# Designing a minibinder for a phage gp6-like head-tail connector protein

The target was a phage gp6-like head-tail connector protein from Aerococcaceae.

Target sequence: MNYLTPIINAKQIAESQRYGEQELPFIERLVLGAQALLYNAGAFIPDNPLCKVVVEMIVAHWLENRDSMNFDMKNVYNLPIAIRAQISSLQFFCELEKGDPS

Starting binder: SRRLRELQREALKIQREDMKKQYKIALKRASEKAREKLQKKFDVVLDILRDVDNDEEEEEIIQELVRELMEIVQEDEEEQAEKKEEEEEEEEQ

The predicted pose of the binder on its target:
Amino acid sequence: MNYLTPIINAKQIAESQRYGEQELPFIERLVLGAQALLYNAGAFIPDNPLCKVVVEMIVAHWLENRDSMNFDMKNVYNLPIAIRAQISSLQFFCELEKGDPS
Amino acid sequence: SRRLRELQREALKIQREDMKKQYKIALKRASEKAREKLQKKFDVVLDILRDVDNDEEEEEIIQELVRELMEIVQEDEEEQAEKKEEEEEEEEQ
């Protein structure tokens, strides 16, 4: 479980949301920030498709609300409910995976 | 934005499929005591997740139900782990 390695491609995010290459370092930081937030919440599952979508949703949220990342990182409950509901599911899935050896 | 809405719909579909998988796993590992509680709550969650256009109130209900599911599983697994720990201590004696 290495949350310091991006699980989604920042370049694809930039292309899909029409950001330039000059924004790539910022988007990369947002991806890692979202992954750290999920890891600290017990919700980071790097090979899980839902986890990848949630990281992209958080990044999209922060790109549209550039001042909210600092606030959201203090408390996962500051994120929109649509994202928080998914995080709750990832927390549950992560708990169940602890009982599944390799 | 349009991208965010697309992501939300995709997430709901994946969430439902993952919940169905985790439902089977959770029931298989559950003690008899916990099984009925889990079945009832899973059925409600999966029913709500059949719609991809849930409103905020439904999303809040999902969040709370999933939290309750996790508590049931954690308590059940802690009880099972305590029994296993006791068995290991007896074997060491």
């Amino acid at each position: 479980m290495n949350y310091l390695t991006p699980i989604i491609n920042a370049k694809q995010i930039a292309e899909s949301q029409r950001y330039g290459e000059q924004e790539l370092p910022f988007i990369e930081r947002l991806v890692l920030g979202a992954q750290a937030l999920l890891y600290n919440a017990g919700a980071f599952i790097p090979d899980n498709p839902l986890c990848k979508v949630v990281v992209e949703m958080i990044v999209a949220h922060w790109l549209e609300n550039r001042d909210s990342m600092n606030f959201d990182m203090k408390n996962v409950y500051n994120l929109p409910i649509a994202i928080r509901a998914q995080i709750s599911s990832l927390q549950f899935f992560c708990e169940l995976e602890k009982g599944d050896p390799s | 934005s349009r991208r965010l809405r697309e992501l939300q719909r995709e997430a709901l579909k994946i969430q439902r499929e993952d919940m169905k998988k985790q439902y089977k796993i959770a029931l298989k590992r559950a003690s008899e005591k916990a099984r009925e509680k889990l079945q009832k709550k899973f059925d409600v969650v999966l029913d709500i997740l059949r719609d991809v256009d849930n409103d905020e109130e439904e999303e809040e209900i999902i969040q709370e139900l999933v939290r309750e599911l996790m508590e049931i599983v954690q308590e059940d697994e802690e009880e099972q782990a305590e029994k296993k720990e006791e068995e290991e201590e007896e074997e060491e004696q």

Every structure and effect on binding here was predicted computationally, not measured.

## Arginine 3 to lysine, glutamate 10 to tyrosine

Predicted affinity for this variant was about the same as for the starting design, which remained the reference. Lys3 traded the arginine's salt bridge with target Glu56 for a hydrogen bond to target Ser16, perhaps a fair exchange. Tyr10 rested on target Val53, as the glutamate had.

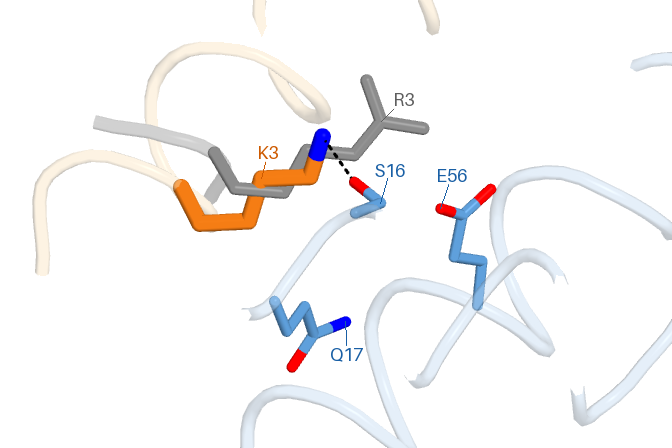
Arginine 3 to lysine near target Ser16, Gln17 and Glu56, with the old side chain gray, the new one orange and target residues blue. In every panel, a dashed line is a polar contact in that particular model; only those that persist from model to model count as bonds in the text.

## Glutamine 8 to phenylalanine, leucine 12 to tyrosine

Next came two aromatic mutations, which hurt predicted binding badly. Gln8 had lain against target Met57 and Ala82, while Leu12 had grazed target Gln86. The rings may have been too bulky, but the variant could not be placed reliably enough to tell.

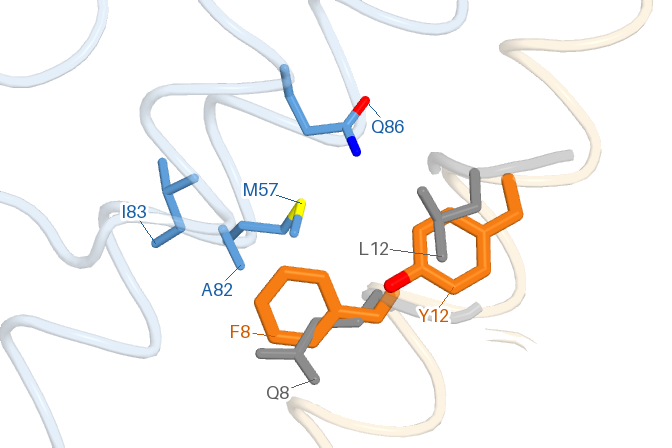
Glutamine 8 to phenylalanine and leucine 12 to tyrosine, with target Met57, Ala82, Ile83 and Gln86.

## Methionine 19 to asparagine, alanine 26 to threonine

With these mutations, the target was predicted to be held far more weakly, and no dependable pose emerged. Met19 and Ala26 had only brushed target Ser89 and Leu96, respectively, so contacts did not explain the loss. Both replacements tend to favor helices less, which may have mattered.

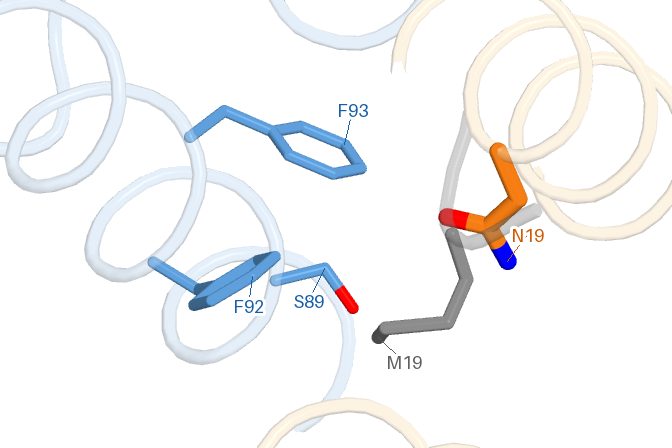
Methionine 19 to asparagine, with target Ser89, Phe92 and Phe93.

## Glutamine 8 to asparagine, valine 66 to threonine

Modelled affinity for this pair was compromised. The shorter Asn8 kept target Met57 but no longer reached Ala82. Thr66 retained the valine's contacts with target Ser88 and Phe92, though it brought a hydroxyl near an aromatic surface. Either change could have been responsible.

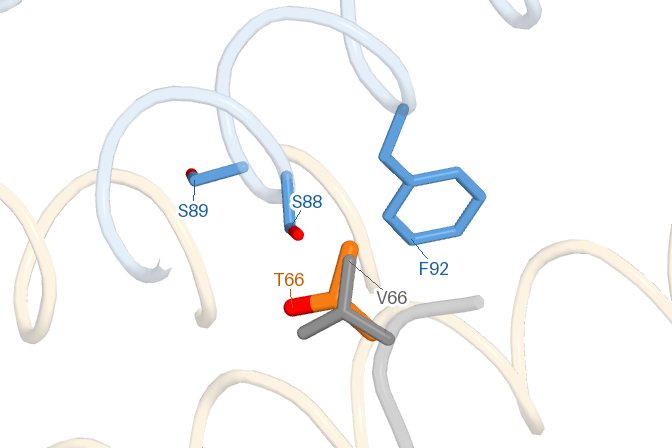
Valine 66 to threonine, with target Ser88, Ser89 and Phe92.

## Phenylalanine 42 to histidine, leucine 69 to phenylalanine

As for this combination, it greatly hurt computed binding and left the pose uncertain. Both original residues had packed against target Phe92. A more polar ring at 42 and a bulkier side chain at 69 plausibly disturbed that hydrophobic cluster.

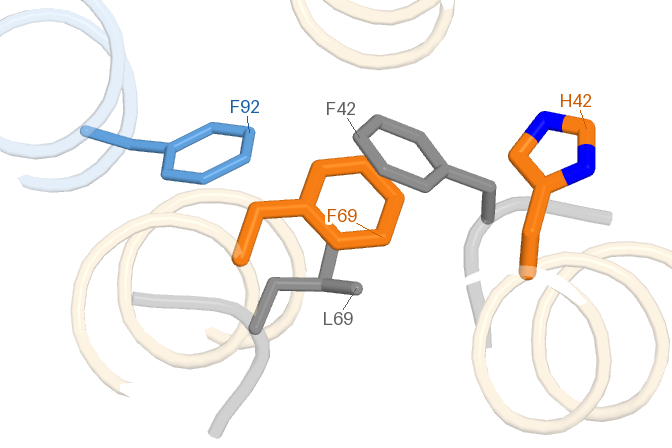
Phenylalanine 42 to histidine and leucine 69 to phenylalanine, overlaid on the earlier design's pose beside target Phe92.

## Glutamine 8 to isoleucine, aspartate 18 to isoleucine

Given two new isoleucines, the binder was expected to hold the target much more weakly, with no trustworthy pose. Asp18 had hydrogen-bonded to target Asn48 and touched Phe93. An isoleucine side chain cannot make that bond, and its branching may also have fitted poorly in place of Gln8.

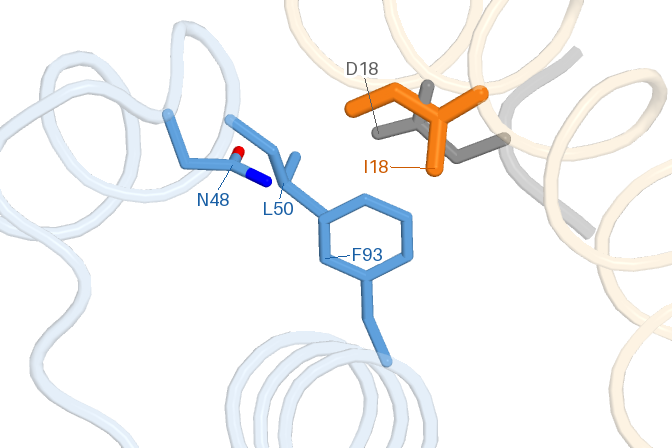
Aspartate 18 to isoleucine, with target Asn48, Leu50 and Phe93.

## Leucine 69 to methionine, glutamate 77 to lysine

Predicted affinity for this variant improved, making it the new reference. Met69 kept the leucine's contact with target Phe92, perhaps fitting the ring more flexibly. Glu77 had lacked a steady partner, whereas Lys77 formed a salt bridge with target Glu95. The charge reversal suited that acidic neighbor, but neither mutation was tested alone.

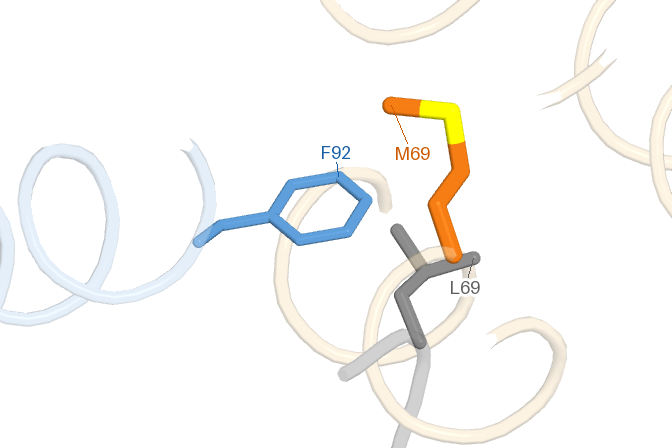
Leucine 69 to methionine, with target Phe92.

## Isoleucine 14 to leucine, valine 66 to alanine

Taken together, these left modelled binding essentially unchanged, and neither was carried forward. Leu14 added target Val53 to the isoleucine's contacts with Pro49 and Leu50. The small Ala66 lost the valine's hold on target Ser89 and Phe92, so a gain and a loss may have cancelled.

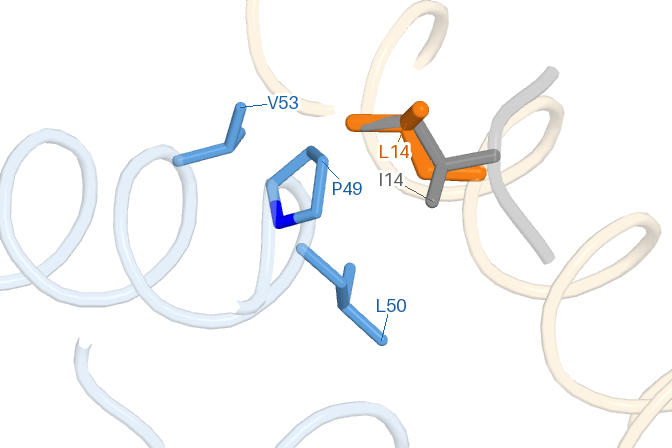
Isoleucine 14 to leucine, with target Pro49, Leu50 and Val53.

## Leucine 7 to phenylalanine, glutamine 8 to asparagine

With this pair adopted, the predicted grip on the target was far weaker. Phe7 kept target Glu56 and Met57 but lost Val53, while Asn8 lost target Ala82 and only skimmed Met57. Binder Ser1 and Arg3 also lost their bonds to target Glu64 and Glu56, suggesting that the start of the first helix sat less well.

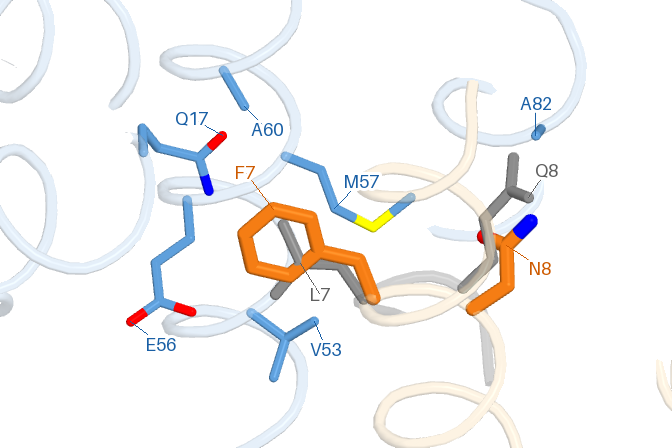
Leucine 7 to phenylalanine and glutamine 8 to asparagine, with target Gln17, Val53, Glu56, Met57, Ala60 and Ala82.

## Serine 1 to lysine, arginine 29 to serine

Computed affinity for this variant fell. Ser1 had hydrogen-bonded to target Glu64, which Lys1 hardly reached despite its complementary charge. Arg29 had bonded to the backbone of target Leu96, while the short Ser29 found no stable partner. Polar anchors at both ends of the helix thus appeared to be lost.

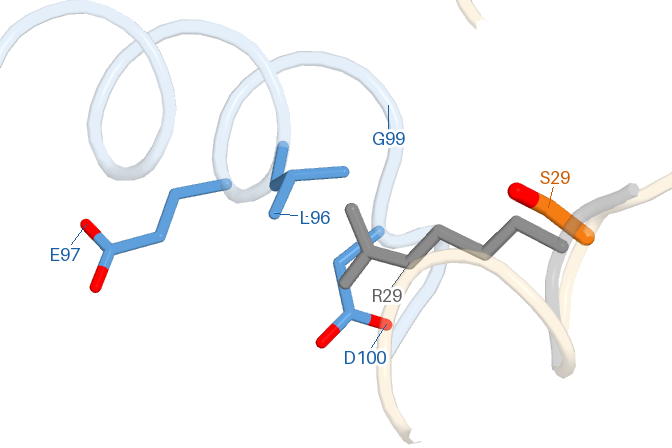
Arginine 29 to serine, with target Leu96, Glu97, Gly99 and Asp100.

## Leucine 4 to asparagine, leucine 7 to isoleucine

Turning to these two leucines, replacing them hurt predicted binding. Asn4 exchanged packing on target Met57 for a hydrogen bond to Glu64. Ile7 lost target Val53, and binder Gln8 slipped off target Ala82. The new bond apparently did not repay the lost packing.

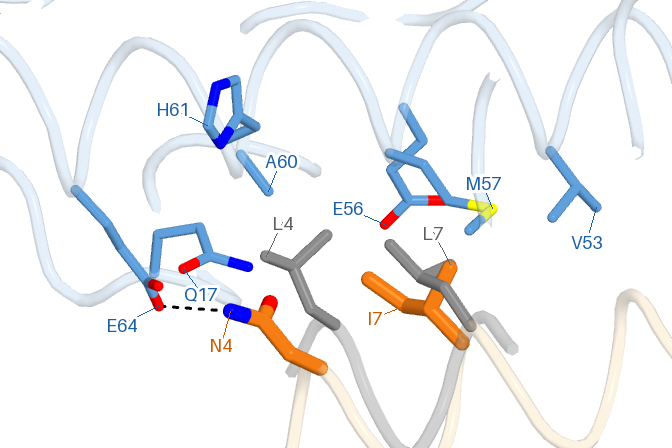
Leucine 4 to asparagine and leucine 7 to isoleucine, with target Gln17, Val53, Glu56, Met57, Ala60, His61 and Glu64.

## Isoleucine 14 to leucine, glutamate 59 to isoleucine

With these mutations, the target was predicted to be held more tightly, and the variant became the reference. Leu14 again reached target Val53, this time with binder Val66 intact. Position 59 gave up a hydrogen bond to target Gln86 and packed against Ile81 and Ala82 instead. Broader hydrophobic contact probably drove the gain, which came even though binder Lys77 lost its salt bridge.

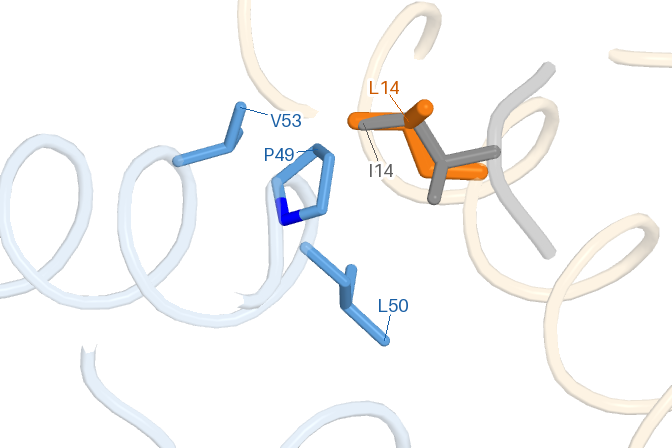
Isoleucine 14 to leucine, with target Pro49, Leu50 and Val53.

## Glutamine 22 to leucine, glutamine 80 to arginine

Modelled affinity for this pair improved, and both were carried into the reference. Leu22 gave up the glutamine's hydrogen bond to the backbone of target Ser89 but kept Phe92, Phe93 and Leu96, a greasy patch well suited to leucine. Position 80 made no lasting target contact before or after, so Leu22 was the likelier contributor, though it was not isolated.

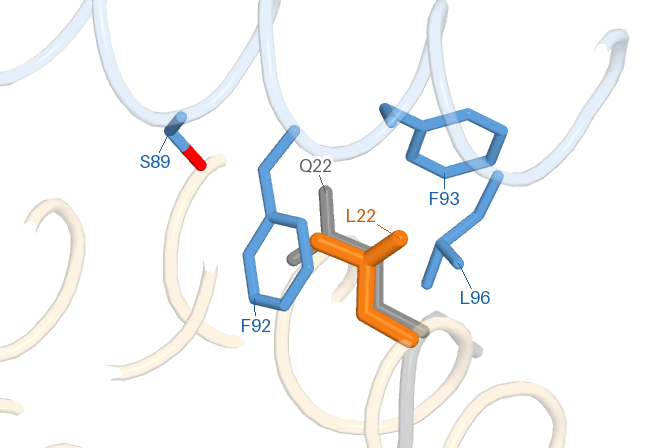
Glutamine 22 to leucine, with target Ser89, Phe92, Phe93 and Leu96.

## Glutamine 15 to methionine, glutamine 39 to arginine

Now for these two glutamines: mutating them sharply hurt predicted binding. Met15 touched target Leu50 and Gln86 but lost the hydrogen bond to Gln86 and the contact with Ser89. Neither residue at 39 steadily engaged the target. Binder contacts with target Ile81, Phe92 and Phe93 also thinned, so Gln15 may have helped position the whole interface.

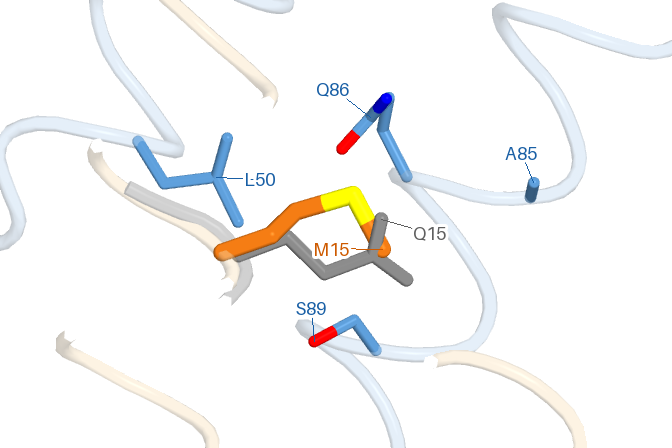
Glutamine 15 to methionine, with target Leu50, Ala85, Gln86 and Ser89.

## Leucine 4 to glutamine, lysine 21 to arginine

Carrying these changes, the binder was expected to hold the target far more weakly. Leu4 had covered target Met57 and Ala60, whereas Gln4 met His61 instead. Lys21 had leaned on target Phe93, but Arg21 only grazed Asn48. Both mutations gave up nonpolar contact, a plausible cause.

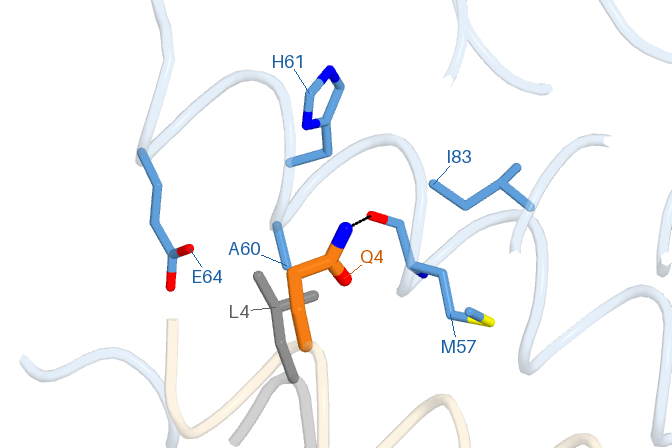
Leucine 4 to glutamine, with target Met57, Ala60, His61, Glu64 and Ile83.

## Arginine 3 to lysine, glutamate 56 to lysine

Predicted affinity for this variant was severely compromised. Lys3 again lacked the salt bridge to target Glu56. On the binder, Lys56 lost the glutamate's contact with target Ile81, and Ile59 left that residue too. Since Lys3 had been tolerated earlier, suspicion fell on Lys56, although the background differed and Lys3 now made no bond to target Ser16.

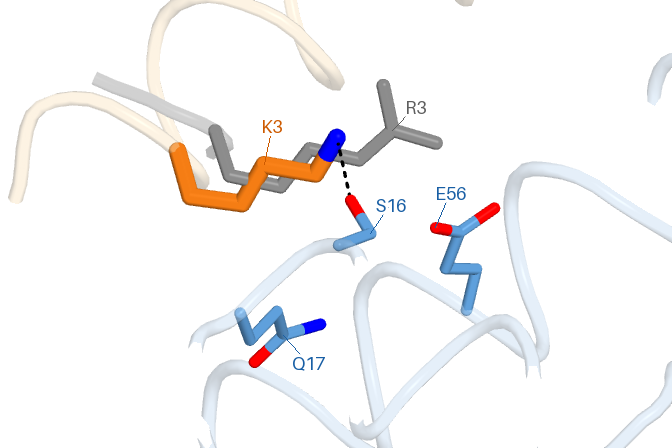
Arginine 3 to lysine, with target Ser16, Gln17 and Glu56.

## Leucine 4 to glutamate, glutamate 60 to isoleucine

This exchange of residue types did great harm to computed binding. Glu4 abandoned target Met57 and Ala60 and sat near Glu64, where the like charges probably repelled. Ile60, though hydrophobic, did not keep the glutamate's contact with target Ile81.

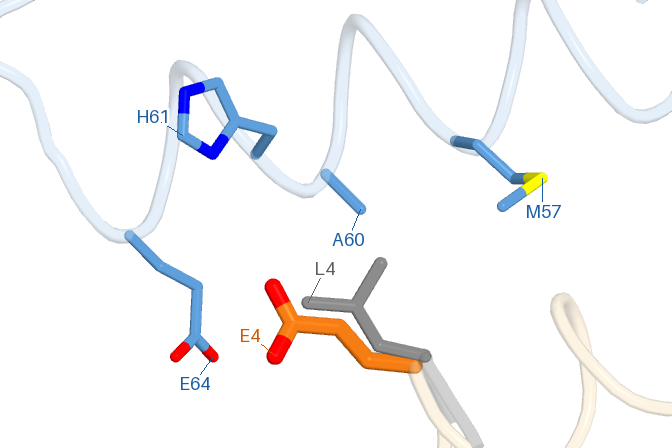
Leucine 4 to glutamate, with target Met57, Ala60, His61 and Glu64.

## Aspartate 18 to glutamine, methionine 19 to glutamine

With both glutamines in place, the predicted hold was weaker. Gln18 kept target Asn48 and Phe93 and added hydrogen bonds to Ser89. However, Gln19 only skimmed target Ser89, where the methionine had packed, and binder Lys21 lost target Phe93. The extra hydrogen bonds seemingly did not compensate.

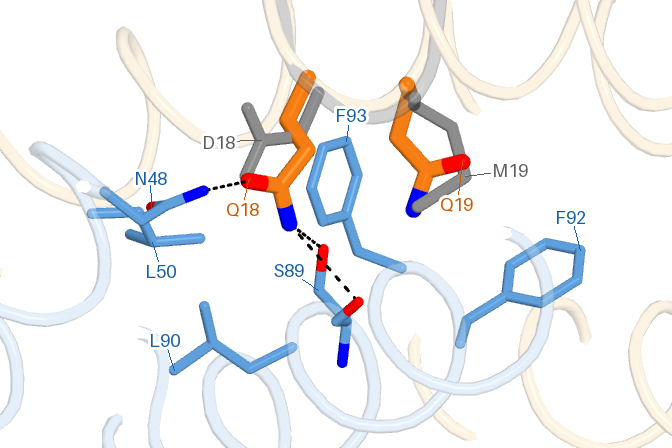
Aspartate 18 to glutamine and methionine 19 to glutamine, with target Asn48, Leu50, Ser89, Leu90, Phe92 and Phe93.

## The final design

The best design carried Leu14, Leu22, Ile59, Met69, Lys77 and Arg80. It was predicted to bind far better than the start, with a confidently modelled interface.

Final binder: SRRLRELQREALKLQREDMKKLYKIALKRASEKAREKLQKKFDVVLDILRDVDNDEEEIEIIQELVREMMEIVQEDKEERAEKKEEEEEEEEQ

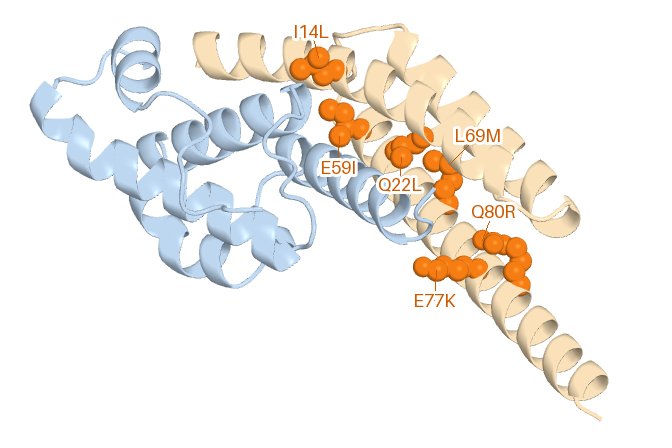
The final complex, with the target pale blue, the binder pale orange and side chains that differ from the start as orange spheres.

## What this target wants from a binder

The predictions favored hydrophobic coverage of three target patches. Leucines at binder positions 4, 7 and 14 covered the surface formed by target Pro49, Leu50, Val53, Met57 and Ala60. Binder Leu22, Phe42, Val66 and Met69 gathered around target Phe92, with Leu22 also reaching Phe93 and Leu96. Binder Ile59 met target Ile81, flanked by glutamates 56 and 60.

They also favored keeping particular polar partners: binder Ser1 with target Glu64, Gln15 with target Gln86, Asp18 with target Asn48, and Arg29 with the target's Leu96 backbone and Asp100. Every variant that replaced binder Gln8 or Met19 fared worse.

The changes to avoid, by these predictions, were polar or acidic residues at binder position 4, aromatic rings at 7, 8 or 69, and lysine at 56. Because mutations always came in pairs, each of these single-position preferences remained an inference.